The binder covers a patch of a Flavobacteriaceae endonuclease where an exposed strand lies between short helices and lysine-bearing loops, offering backbone hydrogen bonds, hydrophobic side chains and positive charge. The binder is a nanobody, numbered sequentially along its chain rather than by an antibody scheme. Structures and effects on binding are all computed, not measured, and reflect how a structure prediction model judges the interface.

Target: MKKSHVYFMTNKNNTVIYIGVTANLLKRVYEHKTKKYKSAFTSKYNCDKLVYFEEYSDITQAITREKQLKAGNRKKRKV

Starting nanobody, the first lead: QVQLQESGGGLVQPGGSLRLSCTASESLFDDDYLGWYRQISGKERELVARIEIKSGSTDYSDSVKGRFTITRDNTKNTVYLQMNSLKRGDTAVYYCNAELLVNNFIDEIWGQGTQVTVSS

Modelled complex:
Amino acid sequence: MKKSHVYFMTNKNNTVIYIGVTANLLKRVYEHKTKKYKSAFTSKYNCDKLVYFEEYSDITQAITREKQLKAGNRKKRKV
Amino acid sequence: QVQLQESGGGLVQPGGSLRLSCTASESLFDDDYLGWYRQISGKERELVARIEIKSGSTDYSDSVKGRFTITRDNTKNTVYLQMNSLKRGDTAVYYCNAELLVNNFIDEIWGQGTQVTVSS
């Protein structure tokens, strides 16, 4: 059974936060660290530090959680 | 919240051209990005092209350089992807994508996708 994750990446100074969903956390974190990940902002700000994750049994649950987190992001958040 | 509306996909012969359009429901600012990603069947979604709204700076994947061009109409909140010299390997669902910086959080918005099929 393949697990899915909601995860947070941030830059060195914790000033920019990326919230992502993946079915392969190790691969996706590696892509962020090597700037192979497709996001323009994570590359621009060097968001290569994994600071939080949650595990789910399928990707639909992780996507729902991601949407909840992004809906509340008007409030300042730190991991 | 920003919504993205895509159009322009379809069936085309190899060597042909298509133009995709994507309109954002709100004006974008500053360092925001609009772009196109694609998902080839059985593969992960990959960058095709993107443009930074303020600067107009563009970024293309190596597989499409010289063949695809992204442009922006500032007055319509719209970006276009001109796809020339299409190959069978360009067959994919093409997704419009926006990246926004909202209160120091990166927010990604995706369109519903439009199918591009290159077949002889």

Problem: Binder L28 in CDR1 has no steady contact, R50 in CDR2 touches target A40 and the K38 backbone, and E108 in CDR3 grazes target Y18, Y37, S39 and K70. What does L28V+R50W+E108Q do?

Solution: Predicted affinity increases, and this mutant becomes the current lead. V28 stays idle, W50 keeps A40 but loses the K38 hydrogen bond, and the Q108 backbone bonds to target R74. Binder L47 gains target S39. Removing an arginine beside a lysine-rich loop may help, though no change is isolated.

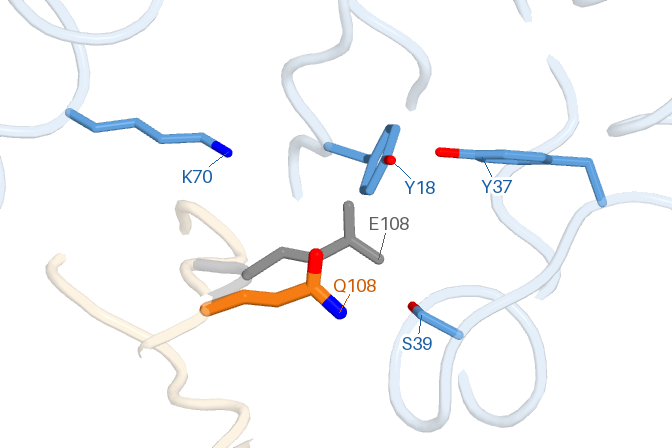
E108Q near target Y18, Y37, S39 and K70, with the old side chain gray, the new one orange and target residues blue. Dashes in these pictures mark polar contacts in a single prediction; the text goes by what most predictions agree on, which may be fewer bonds.

Problem: Y33 in CDR1 rests on target A40 and F41, while N103 in CDR3 brushes target N73, K76 and R77. How does Y33S+N103R fare?

Solution: The modelled interface deteriorates sharply, with no reliable pose. Serine probably uncovers a hydrophobic spot, and arginine brings positive charge to a basic patch.

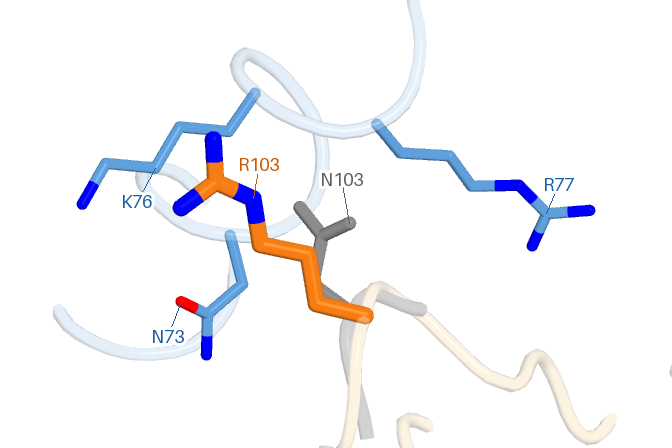
N103R beside target N73, K76 and R77.

Problem: W50 covers target A40. In CDR3, I106 packs against target V16, I17, Y18 and F41, pairing backbones with I17, and D107 forms a salt bridge with target R74. What follows from W50D+I106L+D107G?

Solution: Predicted affinity decreases steeply, and the binder cannot be placed confidently. Losing both a broad ring and a salt bridge could explain this, as could leucine's different shape.

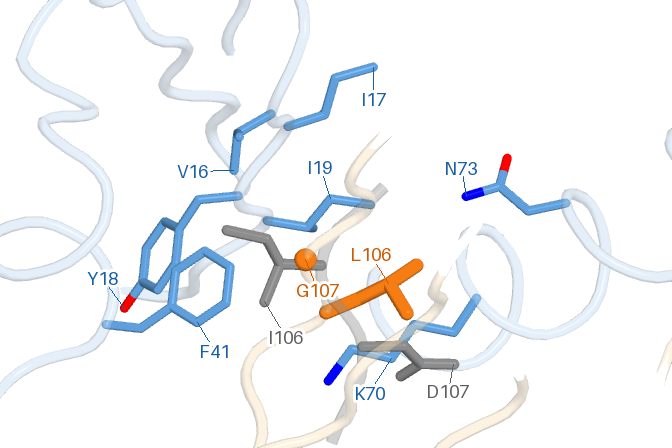
I106L+D107G among target V16, I17, Y18, F41 and K70.

Problem: S55 in CDR2 makes no lasting contact, and L100 in CDR3 only skims target F41 and R77. What about S55G+L100F?

Solution: The modelled interface improves, and both changes join the current lead. F100 lies against target R77, and binder N104 gains target T15. A flat ring suits an arginine's side chain, making F100 the likelier contributor, since G55 remains out of contact.

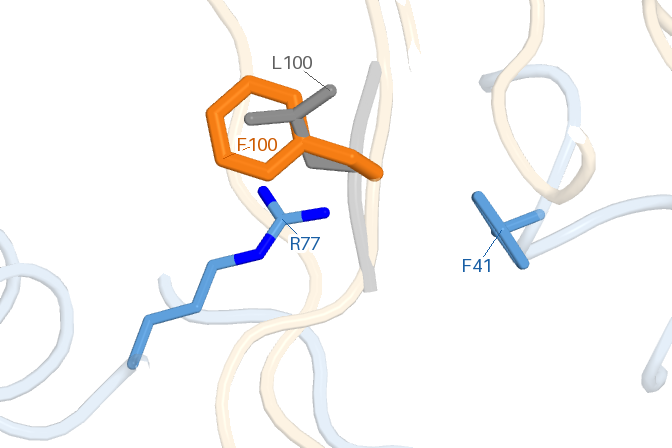
L100F with target F41 and R77.

Problem: In CDR3, L101 and I106 both lean on target F41, while N103 is peripheral. Where does L101Q+N103Q+I106Y lead?

Solution: To a large decrease in predicted affinity, without a trustworthy pose. Glutamine at 101 is probably too polar for F41, and tyrosine may crowd the space beside the target strand.

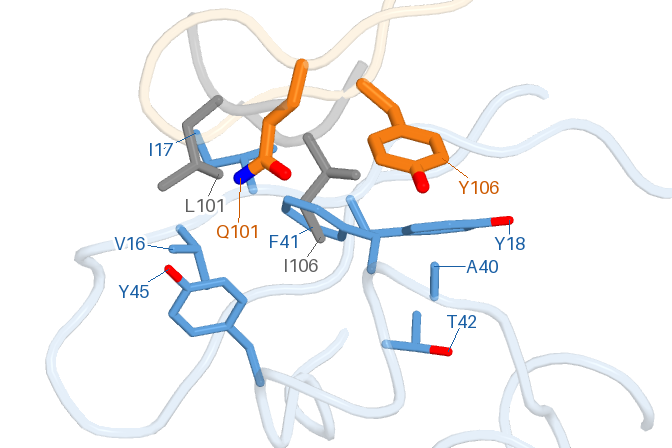
I106Y+L101Q near target V16, I17, Y18 and F41.

Problem: Beside the lightly engaged N103, binder N104 touches target T15 and pairs backbones with I17, and F105 sits on target F8, I17, I19 and N73. What is the effect of N103P+N104G+F105W?

Solution: The modelled interface deteriorates badly. Yet W105 keeps the same partners, P103 reaches target K76, and G104 keeps the backbone bond, losing only T15. The contacts explain little; proline followed by glycine may unsettle the loop.

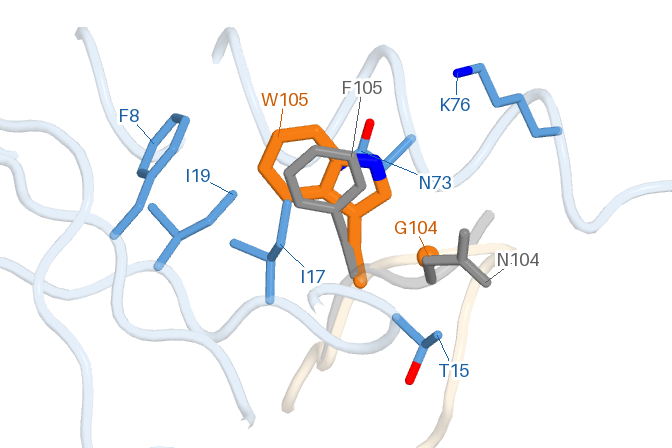
F105W+N104G against target F8, T15, I17 and I19.

Problem: F29 in CDR1 touches target R77, V102 in CDR3 touches target N73, R74 and R77, and I106 lines the strand. How does F29M+V102I+I106L compare?

Solution: Predicted affinity decreases greatly. M29 adds target V79 and I102 keeps valine's partners, but L106 stops packing on target V16 and I17, although its backbone bond survives. Leucine branches farther from the backbone than isoleucine and may suit this strand pairing less well.

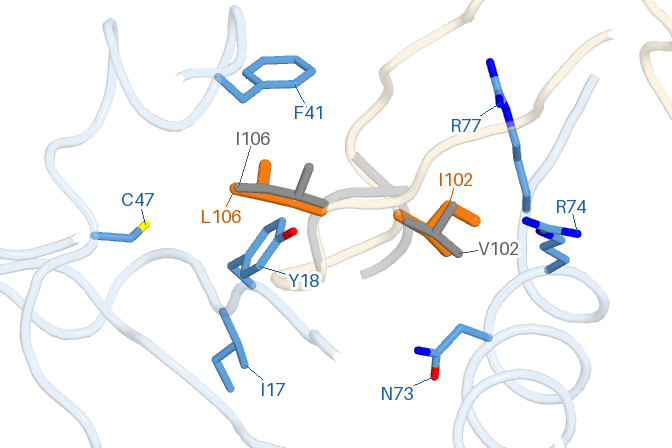
I106L+V102I with target I17, Y18, F41, N73, R74 and R77.

Problem: Binder F29, F100 and V102 all meet target R77. What happens with F29Y+F100Y+V102Y?

Solution: The modelled interface deteriorates. All three tyrosines keep R77, but Y102 trades target R74 for K76, bonding to its backbone, and binder F105 loses target N73. The larger ring at 102 may disturb neighboring packing.

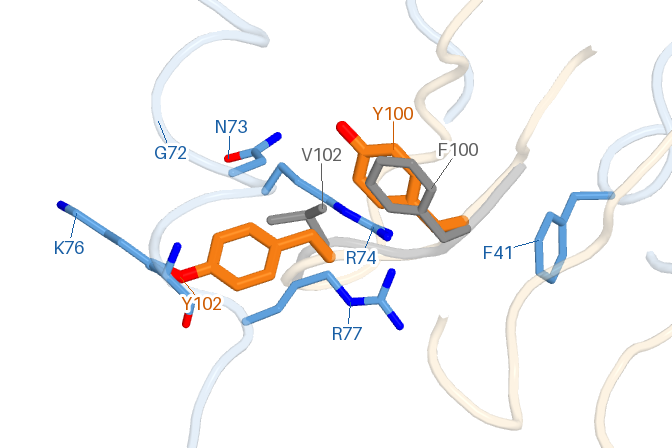
V102Y+F100Y near target N73, R74, K76 and R77.

Problem: F29 contacts target R77, while L101 and I106 share target F41. What does F29M+L101S+I106S bring?

Solution: A steep decrease in predicted affinity, and no dependable pose. Two small polar serines probably leave the hydrophobic surface around F41 uncovered.

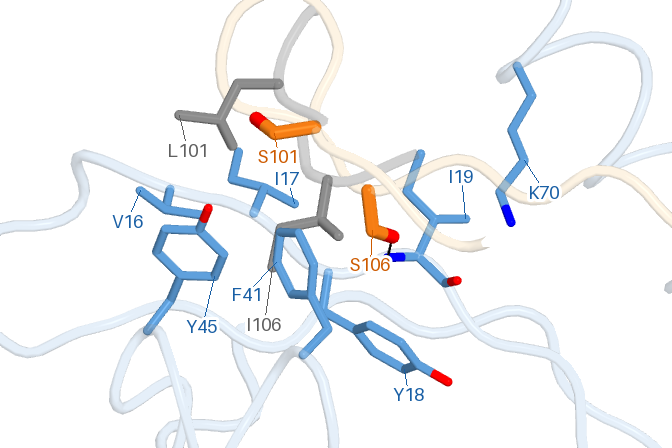
I106S+L101S near target V16, I17, Y18 and F41.

Problem: W50 rests on target A40, N103 grazes the basic patch, and F105 covers target F8, I17, I19 and N73. How does W50T+N103W+F105N turn out?

Solution: The modelled interface deteriorates severely, leaving the pose uncertain. Asparagine is a poor partner for those mostly nonpolar residues, and a peripheral tryptophan seems unable to replace two lost rings.

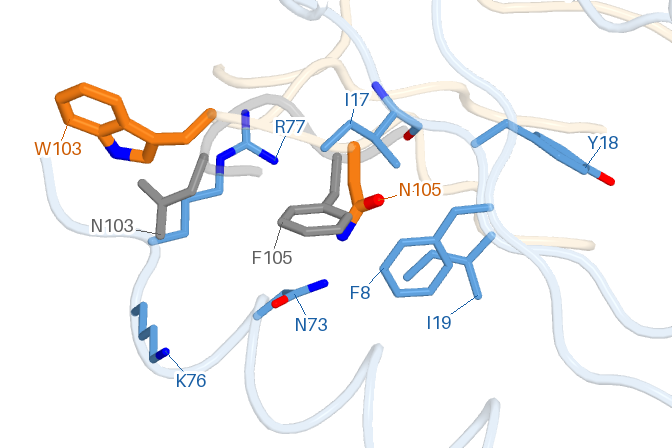
F105N+N103W overlaid on the lead's pose, with target F8, I17, I19, N73 and K76.

Problem: E99 in CDR3 hydrogen-bonds to target S39 and the backbone of A40 and F41. D107 touches target K70 and pairs with R74. What comes of E99S+D107S?

Solution: Predicted affinity decreases sharply, and the binder adopts a different pose. S99 now bonds to target Y30, while S107 has no steady partner. The acids probably fix the orientation, with glutamate accepting backbone hydrogen bonds at the start of a helix that serine is too short to reach.

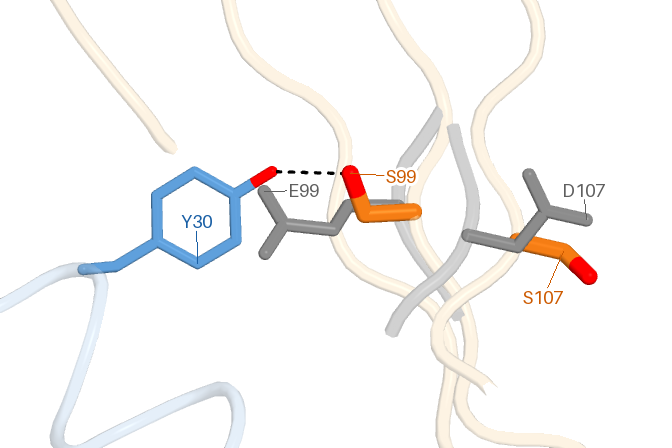
E99S+D107S with target Y30, the earlier binder overlaid on the mutant's pose.

Problem: Y33 contacts target A40 and F41, F100 contacts target R77, and F105 spans target F8, I17, I19 and N73. What does Y33L+F100H+F105L do?

Solution: The modelled interface deteriorates. L33 adds target K44 and H100 hydrogen-bonds to R77, but L105 no longer reaches F8, and binder D107 loses target K70. The new contacts apparently fail to make up for reduced aromatic packing.

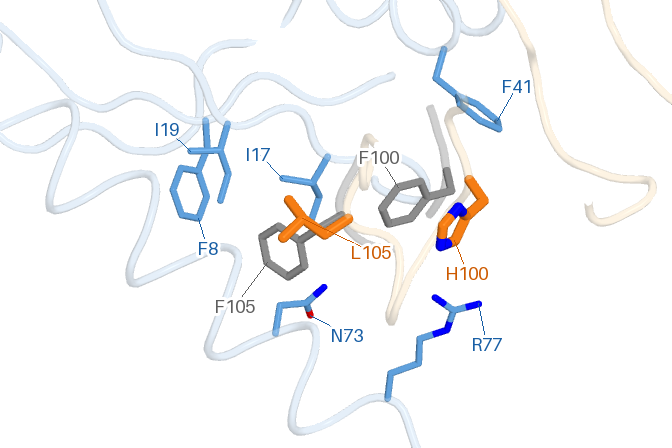
F105L+F100H with target F8, I17, I19 and R77.

Problem: F100 lies on target R77, and I106 sits between the target strand and F41. How does F100D+I106M fare?

Solution: Predicted affinity decreases heavily, and no convincing pose emerges. Aspartate could in principle pair with R77, but it gives up the ring, and flexible, unbranched methionine may support the strand pairing poorly.

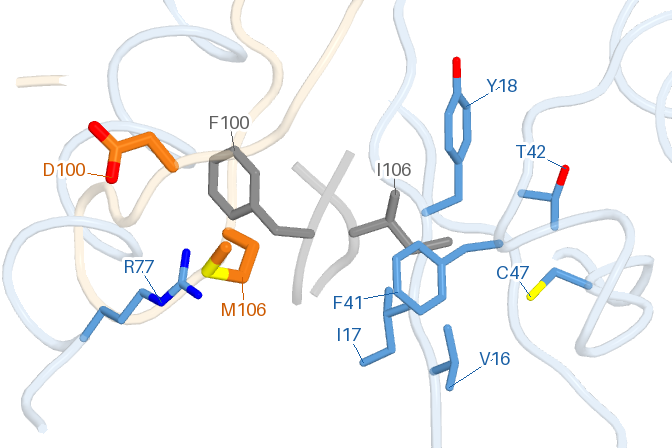
F100D+I106M overlaid on the lead's pose, with target I17, Y18, F41 and R77.

Problem: D31 in CDR1 brushes target F41, V102 meets target N73, R74 and R77, and I106 adjoins target I17. What follows from D31T+V102K+I106L?

Solution: The modelled interface deteriorates drastically, with no settled placement. Lysine beside two arginines is probably repelled, and leucine at 106 is again a suspect.

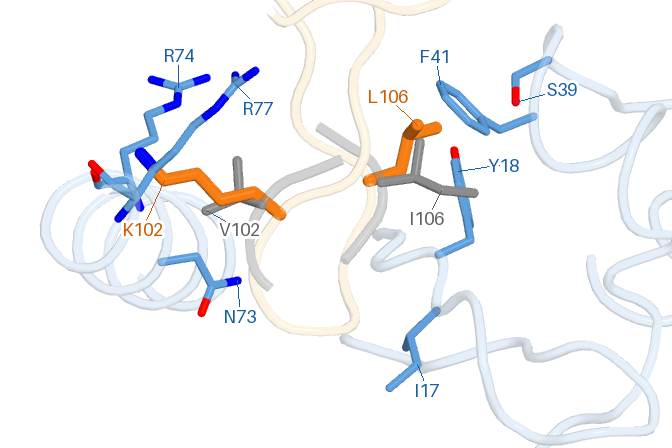
I106L+V102K overlaid on the lead's pose, with target I17, Y18, F41, R74 and R77.

Problem: D107 engages target K70 and R74, while Q108 only grazes target S39 and R74. What about D107Q+Q108Y?

Solution: There is a large decrease in predicted affinity, and the pose becomes unreliable. Neutral glutamine cannot form the salt bridge, a likely cost, though tyrosine's bulk may also matter.

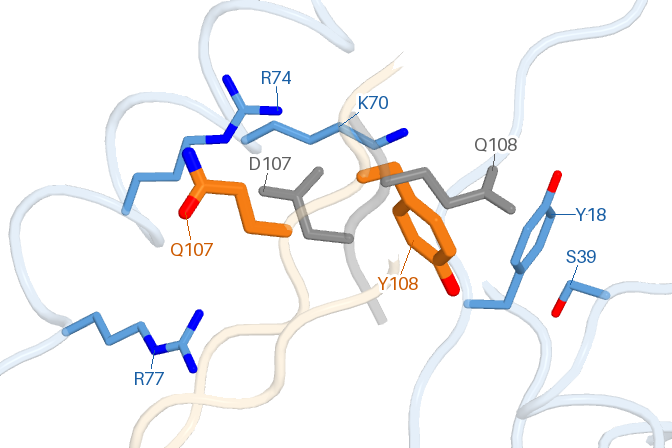
Q108Y+D107Q overlaid on the lead's pose, with target S39, K70 and R74.

Problem: D31 skims target F41, V102 rests on target N73, R74 and R77, and I106 touches target V16, I17, Y18 and F41. How does D31S+V102I+I106V compare?

Solution: Predicted affinity increases greatly, making this the current lead. S31 has no steady contact, I102 holds N73 and R74, and V106 keeps Y18, F41 and the I17 backbone bond. Binder D32 gains F41 and L101 gains V16, while several contacts lapse, so contacts alone do not explain the gain. An earlier mutant with I102 and L106 fared badly, hinting that valine's compact, beta-branched shape matters, but other changes differ too.

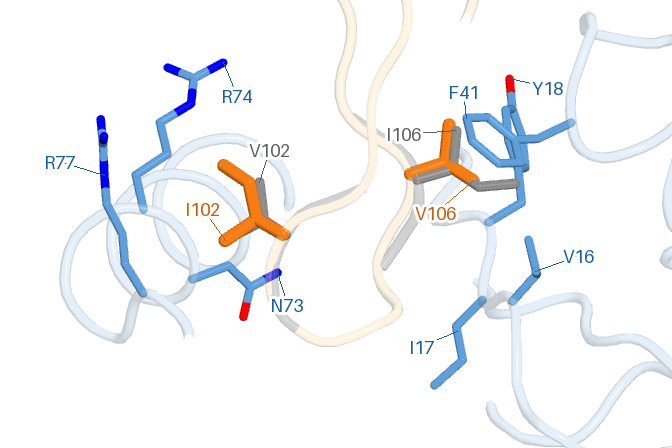
I106V+V102I with target V16, I17, Y18, F41, N73 and R74.

Problem: L101 now packs against target V16 and F41, and V106 against target Y18 and F41. What does L101F+V106L do?

Solution: The modelled interface deteriorates sharply, with no credible pose. Two larger side chains probably overfill the space around F41, and position 106 loses its beta branch.

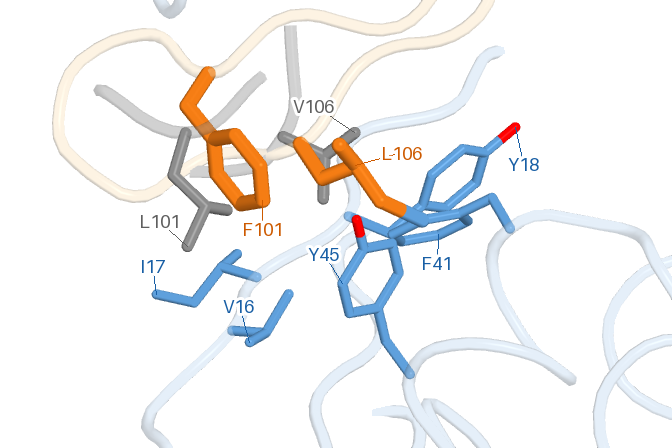
V106L+L101F among target V16, I17, Y18 and F41.

The best design overall is L28V+D31S+R50W+S55G+L100F+V102I+I106V+E108Q, with a confidently modelled interface and far higher predicted affinity than the start.

Final sequence: QVQLQESGGGLVQPGGSLRLSCTASESVFDSDYLGWYRQISGKERELVAWIEIKGGSTDYSDSVKGRFTITRDNTKNTVYLQMNSLKRGDTAVYYCNAEFLINNFVDQIWGQGTQVTVSS

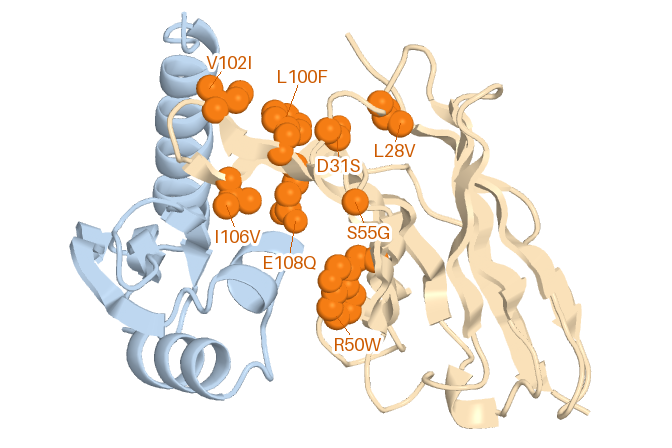
The final complex, target pale blue and binder pale orange, with changed side chains as orange spheres.

The predictions favor a CDR3 that pairs with the backbone of target I17 through binder positions 104 and 106. Around that pairing, they favor a small beta-branched residue at 106, leucine at 101 against target V16 and F41, phenylalanine at 105 over target F8, I17 and I19, and an aliphatic residue at 102. Binder Y33 and W50 cover target A40, while two acids appear to anchor the pose: E99 at target S39 to F41, and D107 at target R74.

They disfavor leucine, methionine or tyrosine at 106, polar replacements at the hydrophobic contacts, loss of those acids, and positive charge at 102 or 103. Because every mutant combines changes, each single-position preference remains an inference.